The site on this Clostridium DUF3783 domain-containing protein posed a mixed chemical problem. Its helices displayed aromatic rings among charged side chains, with small hydroxyl groups nearby, so an antibody had to cover greasy surface without leaving polar groups stripped of both water and partners.

Target sequence: MLENDKMILIYGLNEQESNAFKKIASEYNLPKHKIIKNDMGKMTIRDILDGLNLEVFNVDLPEEKIILFNNFTDEQLKYTINLIRETFDFSPILAVITPTSIEWTFENLLEHLIEEREWFKKQKNK

Starting antibody Fv: VH: QVELVQSGAEVKKPGESLKISCKGSGYFFEIYYIGWVRQAPGKGLEWMGIIDPSEGYARYSPSFQGQVTISADKSISTAYLQWSSLKASDTAMYYCATFQMVDGGFGYWGQGTLVTVSS VL: DIALTQPASVSGSPGQSITISCTGTSSDVEDFDSFSWYQQHPGKAPKLMIYDDSIRPSGVSNRFSGSKSGNTASLTISGLQAEDEADYYCSSFFLSLGRVVFGGGTKLTVL

Backbone model:
Amino acid sequence: MLENDKMILIYGLNEQESNAFKKIASEYNLPKHKIIKNDMGKMTIRDILDGLNLEVFNVDLPEEKIILFNNFTDEQLKYTINLIRETFDFSPILAVITPTSIEWTFENLLEHLIEEREWFKKQKNK
Amino acid sequence: QVELVQSGAEVKKPGESLKISCKGSGYFFEIYYIGWVRQAPGKGLEWMGIIDPSEGYARYSPSFQGQVTISADKSISTAYLQWSSLKASDTAMYYCATFQMVDGGFGYWGQGTLVTVSS
Amino acid sequence: DIALTQPASVSGSPGQSITISCTGTSSDVEDFDSFSWYQQHPGKAPKLMIYDDSIRPSGVSNRFSGSKSGNTASLTISGLQAEDEADYYCSSFFLSLGRVVFGGGTKLTVL
């Protein structure tokens, strides 16, 4: 288990989607969440989770919808993801934060996760 | 607690079809990739392929491309490895395992399914 | 073409430290990025011991350590115990090529 707080990190939701997420998080007592903005792309995932207030630059980040989970139990993860899917009609990239990825910048992690998805699409249609 | 439970041992003849299964429990099945690894008797581990169970997209080792089909049914938390026509050289232990690409490793392994193909 | 080469066998006495090497060679990649190590006892499924070159999963003894120098990964087992007798496999993952490769395996004998 990672030492950081149980948390949801969210990137790429529009205002309406973000408000809807906030409502279900309150209604269903989900762990706290943070919105990742483009000016946080050079921050490590650890720094974002710890709430560090760093000087950052806006970066050109891909337009993707991403939800990251830190320190969720497997049962909590299943519950939360099912709730997200019942609430929204889009398919975000879903990933857990690991001892490896917590040390990456958000920009690097985002690009890596997109590359993973694209790699599968190029191989085969299922 | 993460668990992968594979279907039981199979004894088959060359030319027969086979579909073996790997059922995940104790976690959200779609959050990990599922890989398949072959181990021939007395031999080492060979990666066969990997699937994203959320989208159903699979990728294969060049050695196994066109030889097997990897699929998943996320509604029942199950991945599959399938042959349309078994060969004697397919005799091996077959493992499924979870995979996270950021970590680069197979974290949780099934118990294995022994497939014996003989005339 | 991508290959991981391990010694066929290594041996040690209880209490000693041993190191198993894994050397990557390829015409297709310049660097091997992420090594993992697996322990397999006879008749059992492999168990992940090290990933991302040096990280131990929860529940793996700190007697096991991993390192990398260039394209050579090393698994070191300190305080060798009888139950460490097993086959050990290295593996590497290549996202850009979409490939996983296993080494040929090393049989560890504890004398």
């Amino acid at each position: 288990m990672l030492e950081n707080d149980k948390m949801i990190l969210i990137y790429g939701l529009n205002e309406q989607e973000s408000n809807a997420f906030k409502k279900i998080a309150s209604e269903y007592n989900l762990p706290k969440h943070k919105i990742i903005k483009n000016d946080m792309g050079k921050m490590t995932i650890r720094d974002i989770l710890d709430g560090l207030n760093l000087e950052v630059f806006n970066v050109d980040l891909p337009e993707e919808k991403i939800i990251l989970f830190n320190n969720f139990t497997d049962e909590q993860l299943k519950y939360t993801i099912n709730l997200i899917r019942e609430t929204f009609d889009f398919s975000p990239i879903l990933a857990v934060i690991t001892p490896t990825s917590i040390e990456w910048t958000f920009e690097n992690l985002l690009e890596h996760l997109i590359e993973e998805r694209e790699w599968f699409k190029k191989q085969k249609n299922k | 607690q993460v668990e992968l439970v594979q279907s039981g041992a199979e004894v088959k003849k060359p030319g027969e079809s086979l579909k073996i299964s790997c059922k995940g429990s104790g976690y959200f099945f779609e959050i990990y990739y599922i890989g398949w690894v072959r181990q021939a008797p007395g031999k080492g581990l060979e990666w066969m392929g990997i699937i994203d169970p959320s989208e159903g997209y699979a990728r294969y080792s060049p050695s196994f491309q066109g030889q097997v089909t990897i699929s998943a049914d996320k509604s029942i938390s199950t991945a599959y490895l399938q042959w349309s026509s078994l060969k004697a050289s397919d005799t091996a232990m077959y493992y499924c395992a979870t995979f996270q690409m950021v970590d680069g490793g197979f974290g949780y392994w099934g118990q294995g399914t022994l497939v014996t193909v003989s005339s | 073409d991508i290959a991981l080469t391990q010694p066929a066998s290594v041996s040690g006495s209880p209490g000693q430290s041993i190191t198993i090497s894994c050397t990557g060679t390829s015409s297709d990649v310049e660097d091997f990025d992420s090594f993992s190590w697996y322990q397999q006892h006879p008749g059992k499924a492999p168990k992940l011991m090290i990933y991302d070159d040096s990280i131990r999963p929860s529940g793996v003894s700190n007697r096991f350590s991993g390192s990398k120098s260039g394209n050579t990964a090393s698994l070191t087992i300190s305080g060798l115990q009888a139950e460490d007798e097993a086959d050990y496999y290295c593996s590497s993952f290549f996202l850009s090529l979409g490939r996983v490769v296993f080494g040929g395996g090393t049989k560890l004998t504890v004398l």

All structures and binding outcomes here came from computation, not measurement. The prefixes H: and L: mark the antibody's heavy and light chains, each numbered sequentially, and target residues have no prefix.

## Trial 1: H:57, H:103 and L:55

Phenylalanine in place of H:Tyr57, asparagine in place of H:Asp103 and leucine in place of L:Ile55 weakened the modelled interaction relative to the starting design. The tyrosine had rested on Phe120, the aspartate had hydrogen-bonded to Thr98 and Thr100, and the isoleucine had grazed Pro99 and Thr100. Neutral asparagine may accept those bonds less well, but the variant could not be placed reliably, and no mutation could be singled out.

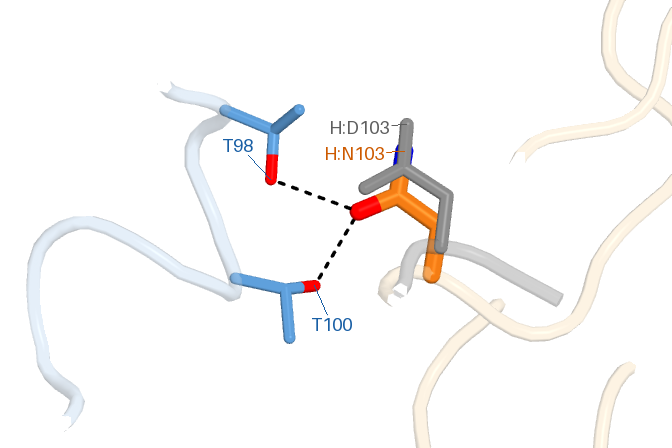
Asparagine (new, orange) in place of H:Asp103 (old, gray), with target residues Thr98 and Thr100 in blue. Dashes in these pictures mark polar contacts in a single prediction; a bond that most other predictions lack is treated as absent in the text.

## Trial 2: H:59

With tryptophan in place of H:Arg59, the antibody was predicted to bind far worse. Arginine had lain against Trp119 and Gln123, hydrogen-bonding to Gln123 and the Trp119 backbone. No dependable complex emerged, perhaps because a rigid indole cannot reproduce arginine's reach and multiple donors.

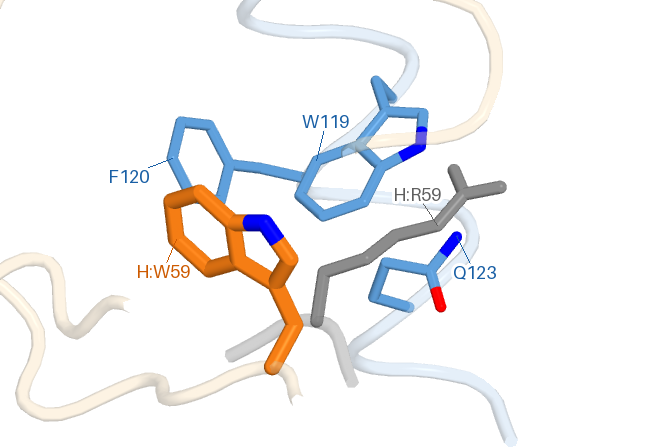
Tryptophan in place of H:Arg59, near Trp119, Phe120 and Gln123.

## Trial 3: H:57, H:59 and H:102

Isoleucine in place of H:Tyr57, with threonine in place of both H:Arg59 and H:Val102, was disfavored by the calculation. Besides altering partners of Trp119, Phe120 and Gln123, this put a hydroxyl where valine had nestled among Thr98, Ser101, Trp104 and His112. The new geometry was uncertain, and any of the three could have contributed.

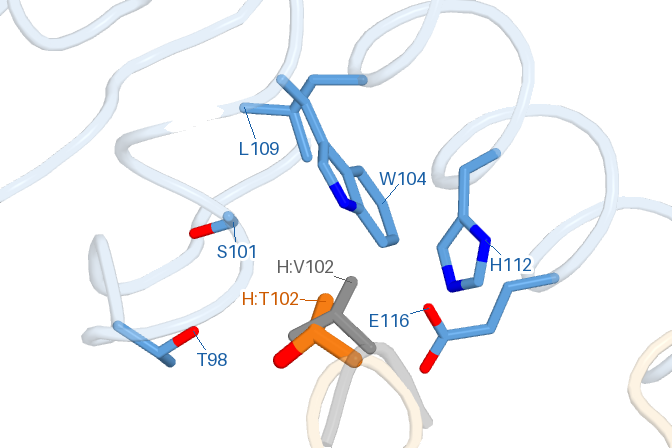
Threonine in place of H:Val102, near Thr98, Ser101, Trp104 and His112.

## Trial 4: H:28, H:58 and L:98

This trial put tyrosine in place of H:Phe28, threonine in place of H:Ala58 and serine in place of L:Gly98. The modelled interface deteriorated sharply. Phenylalanine had covered Lys78 and Ile81, while alanine had only brushed Phe120 and Gln123, and glycine Trp119. Each mutation added bulk and a hydroxyl, but no trustworthy structure showed which mattered.

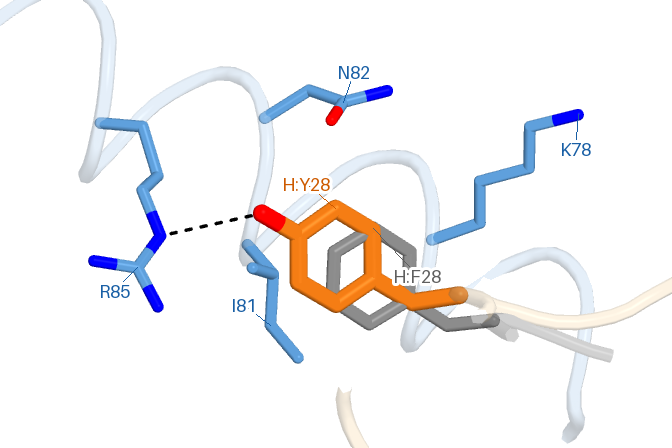
Tyrosine in place of H:Phe28, beside Lys78, Ile81, Asn82 and Arg85.

## Trial 5: H:102

Tryptophan in place of H:Val102 made the modelled interaction much weaker. The binding mode was left unresolved, suggesting that the space valine had occupied by Trp104 and His112 could not hold a double ring.

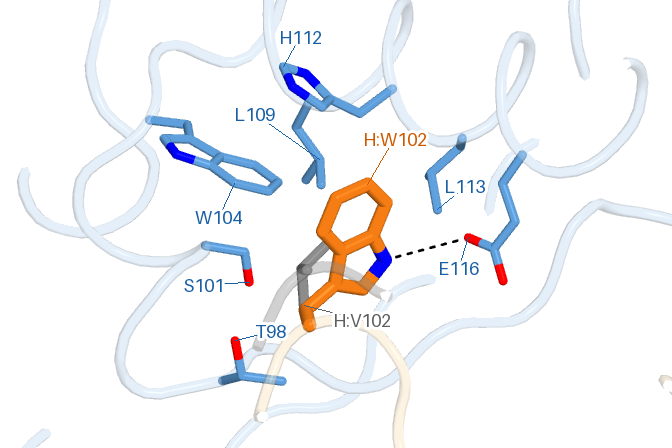
Tryptophan in place of H:Val102, among Thr98, Ser101, Trp104 and His112.

## Trial 6: H:56, H:59 and H:102

A variant with histidine in place of both H:Gly56 and H:Val102, and phenylalanine in place of H:Arg59, was strongly disfavored by the calculation. Glycine had lacked a consistent target partner, and the new contacts could not be assigned. Losing arginine's donors and putting a ring at H:102 both echoed earlier setbacks. The starting design remained the running best.

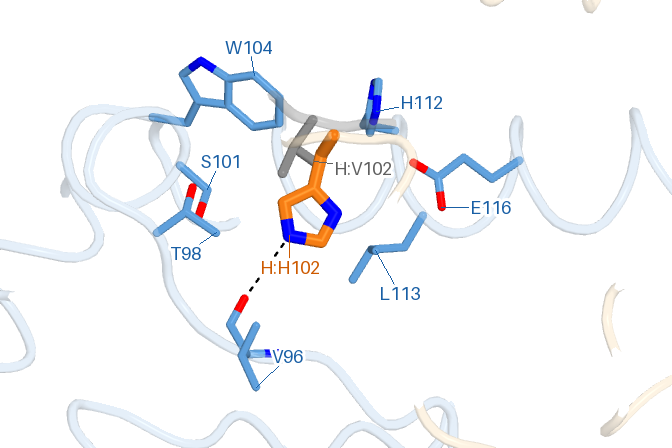
Histidine in place of H:Val102, near Thr98, Trp104 and His112.

## Trial 7: L:95

With phenylalanine in place of L:Leu95, the modelled interface improved, and this variant became the running best. Both side chains lay against His112, Glu115 and Glu116. Since the partners were unchanged, the gain may have come from a broader, flatter ring covering the histidine and the glutamates' methylene groups more fully.

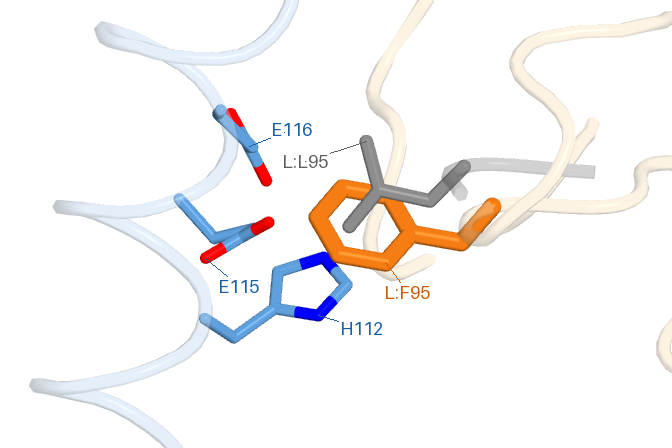
Phenylalanine in place of L:Leu95, beside His112, Glu115 and Glu116.

## Trial 8: H:57, H:100 and L:57

Glycine in place of H:Tyr57, leucine in place of H:Gln100 and histidine in place of L:Pro57 strengthened the modelled interaction, and all three were carried forward. In the previous running best, tyrosine had leaned on Phe120, Lys121 and Lys124, whereas glycine merely skimmed Phe120. H:100 stayed at the fringe of Val96 and Thr98, and L:57 had no lasting contact before or after. These contacts did not explain the gain.

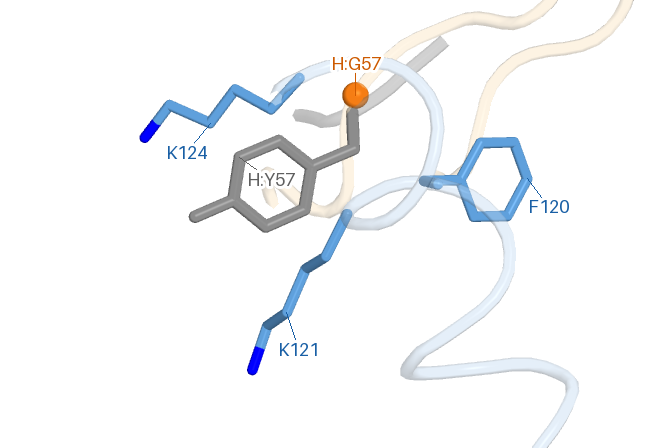
Glycine in place of H:Tyr57, near Phe120, Lys121 and Lys124.

## Trial 9: L:95

Alanine in place of L:Phe95 was predicted to bind far worse. In the running best, the ring covered His112, Glu115 and Glu116, and the residue's backbone hydrogen-bonded to Trp119. Alanine kept the backbone atoms yet gave no reliable complex, implying that side-chain packing mattered.

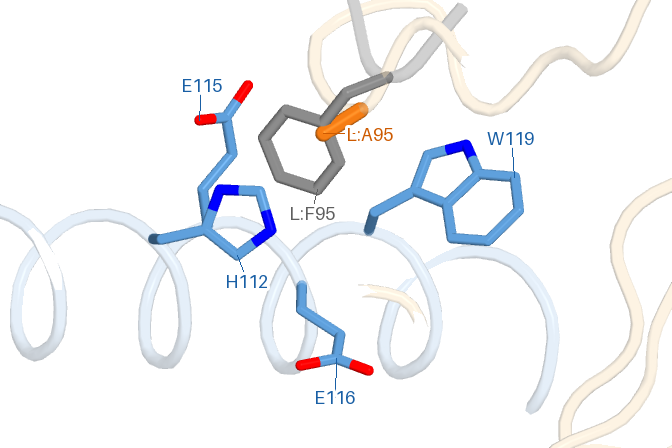
Alanine in place of L:Phe95, with His112, Glu115, Glu116 and Trp119.

## Trial 10: H:103

Threonine in place of H:Asp103 weakened the modelled interaction. It still touched Thr98, but the hydrogen bonds to Thr98 and Thr100 disappeared. Elsewhere, H:Val102 gained contact with Thr100, and Trp119 exchanged H:Ile50 for L:Phe93 and L:Phe95. That packing apparently could not replace a carboxylate well suited to two threonines.

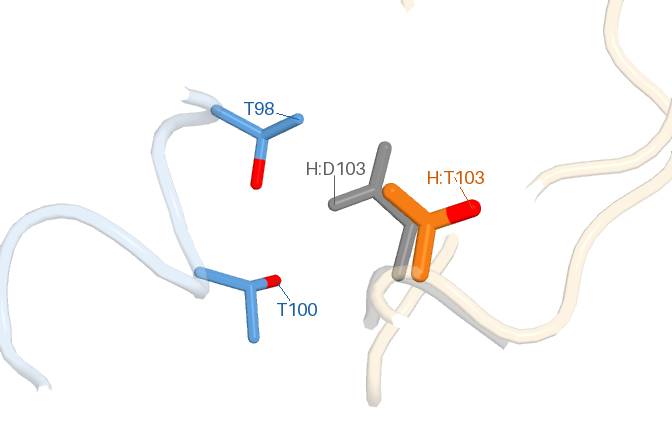
Threonine in place of H:Asp103, beside Thr98 and Thr100.

## Trial 11: L:95

With aspartate in place of L:Phe95, the modelled interface deteriorated greatly. No convincing arrangement was found. Removing the ring probably cost packing, and a negative charge next to Glu115 and Glu116 may have added repulsion.

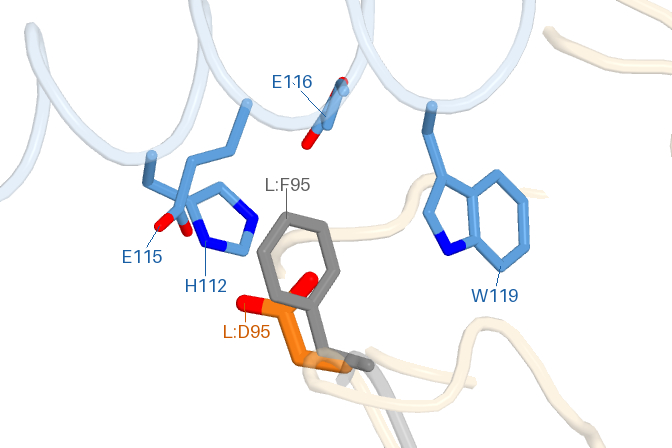
Aspartate in place of L:Phe95, near His112, Glu115, Glu116 and Trp119.

## Trial 12: H:57

Aspartate in place of H:Gly57 was favored by the calculation and joined the running best. It packed against Phe120, which glycine had scarcely reached, and this plausibly helped. Trp119 again traded H:Ile50 for L:Phe93 and L:Phe95, but that shift had also accompanied the loss in trial 10. Although target lysines lay nearby, no salt bridge appeared.

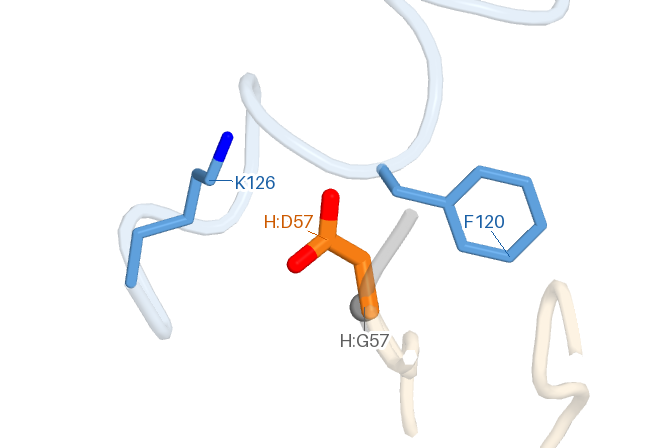
Aspartate in place of H:Gly57, with Phe120 and Lys126.

## Trial 13: L:95

Arginine in place of L:Phe95 left the modelled interaction far weaker. It retained His112 but lost Glu115, Glu116 and Trp119, including the backbone hydrogen bond, and L:Phe93 also left Trp119. H:Arg59 gained packing on Phe120 and a hydrogen bond to Gln123, while H:Ile31 moved from Ala95 to Val96. Despite the two glutamates, this patch seemed to reward ring packing over opposite charge.

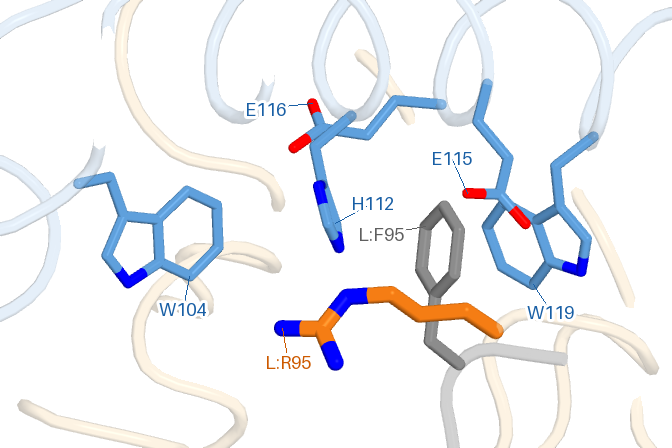
Arginine in place of L:Phe95, near His112, Glu115, Glu116 and Trp119.

## Trial 14: H:33, H:51 and L:52

Valine in place of H:Tyr33 came with leucine in place of both H:Ile51 and L:Asp52. The variant was predicted to bind much worse, and its placement was uncertain. Tyrosine had hydrogen-bonded to Glu116 and pressed against it and Phe120, while isoleucine had grazed Phe120 and aspartate had contacted Thr100. Losing tyrosine's ring and hydroxyl was a plausible cause, though never tested alone.

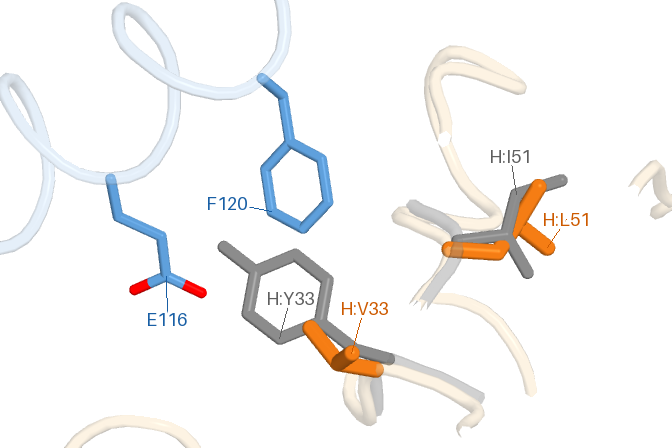
Valine in place of H:Tyr33 and leucine in place of H:Ile51, with Glu116 and Phe120.

## Trial 15: L:51

Histidine in place of L:Tyr51, a framework residue, was heavily disfavored by the calculation. Tyrosine had lightly touched Pro99 and Thr100, whereas histidine brushed only Thr100. H:Asp57 even gained a salt bridge to Lys124, so the contacts did not account for so large a loss.

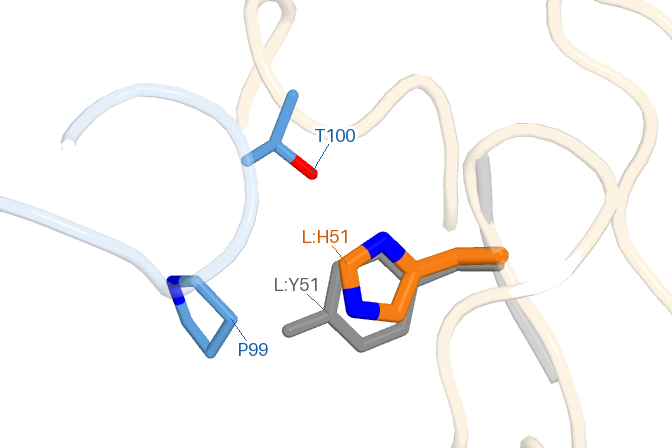
Histidine in place of L:Tyr51, beside Pro99 and Thr100.

## The resulting design

The overall best came from trial 12. It carried aspartate in place of H:Tyr57, leucine in place of H:Gln100, histidine in place of L:Pro57 and phenylalanine in place of L:Leu95. It was predicted to bind far better than the start, with a confidently modelled interface.

Final sequence: VH: QVELVQSGAEVKKPGESLKISCKGSGYFFEIYYIGWVRQAPGKGLEWMGIIDPSEGDARYSPSFQGQVTISADKSISTAYLQWSSLKASDTAMYYCATFLMVDGGFGYWGQGTLVTVSS VL: DIALTQPASVSGSPGQSITISCTGTSSDVEDFDSFSWYQQHPGKAPKLMIYDDSIRHSGVSNRFSGSKSGNTASLTISGLQAEDEADYYCSSFFFSLGRVVFGGGTKLTVL

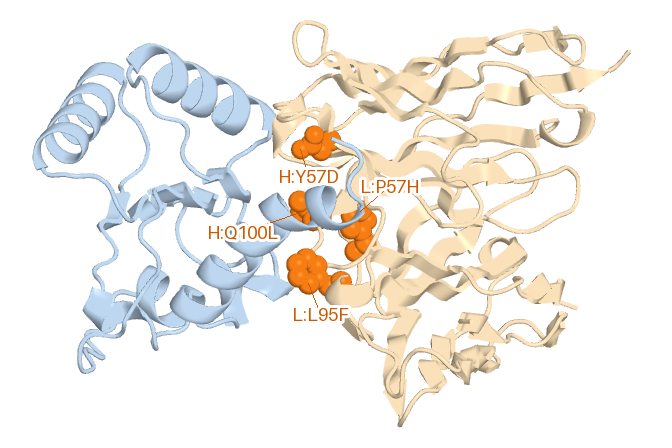
The final complex, with the target pale blue, the antibody pale orange and side chains that differ from the start as orange spheres.

## What the predictions favored

The modelled interface centred on the helix from His112 to Gln123. There the predictions favored phenylalanine at L:95, hydrogen-bonding arginine at H:59, and aspartate over glycine at H:57. H:Tyr33 bonded to Glu116, while H:Met101 and L:Phe93 helped cover Trp119. Around Thr98 to Trp104, the preference was for compact valine at H:102 and a carboxylate at H:103. On another flank, H:Phe28 and H:Ile31 supplied nonpolar packing and H:Glu30 paired with Arg85, though none was varied alone.

The calculations argued against tiny or charged side chains at L:95, bulky rings at H:59 or H:102, giving up the hydrogen bonds of H:Asp103, and putting histidine in place of L:Tyr51, however peripheral that tyrosine looked.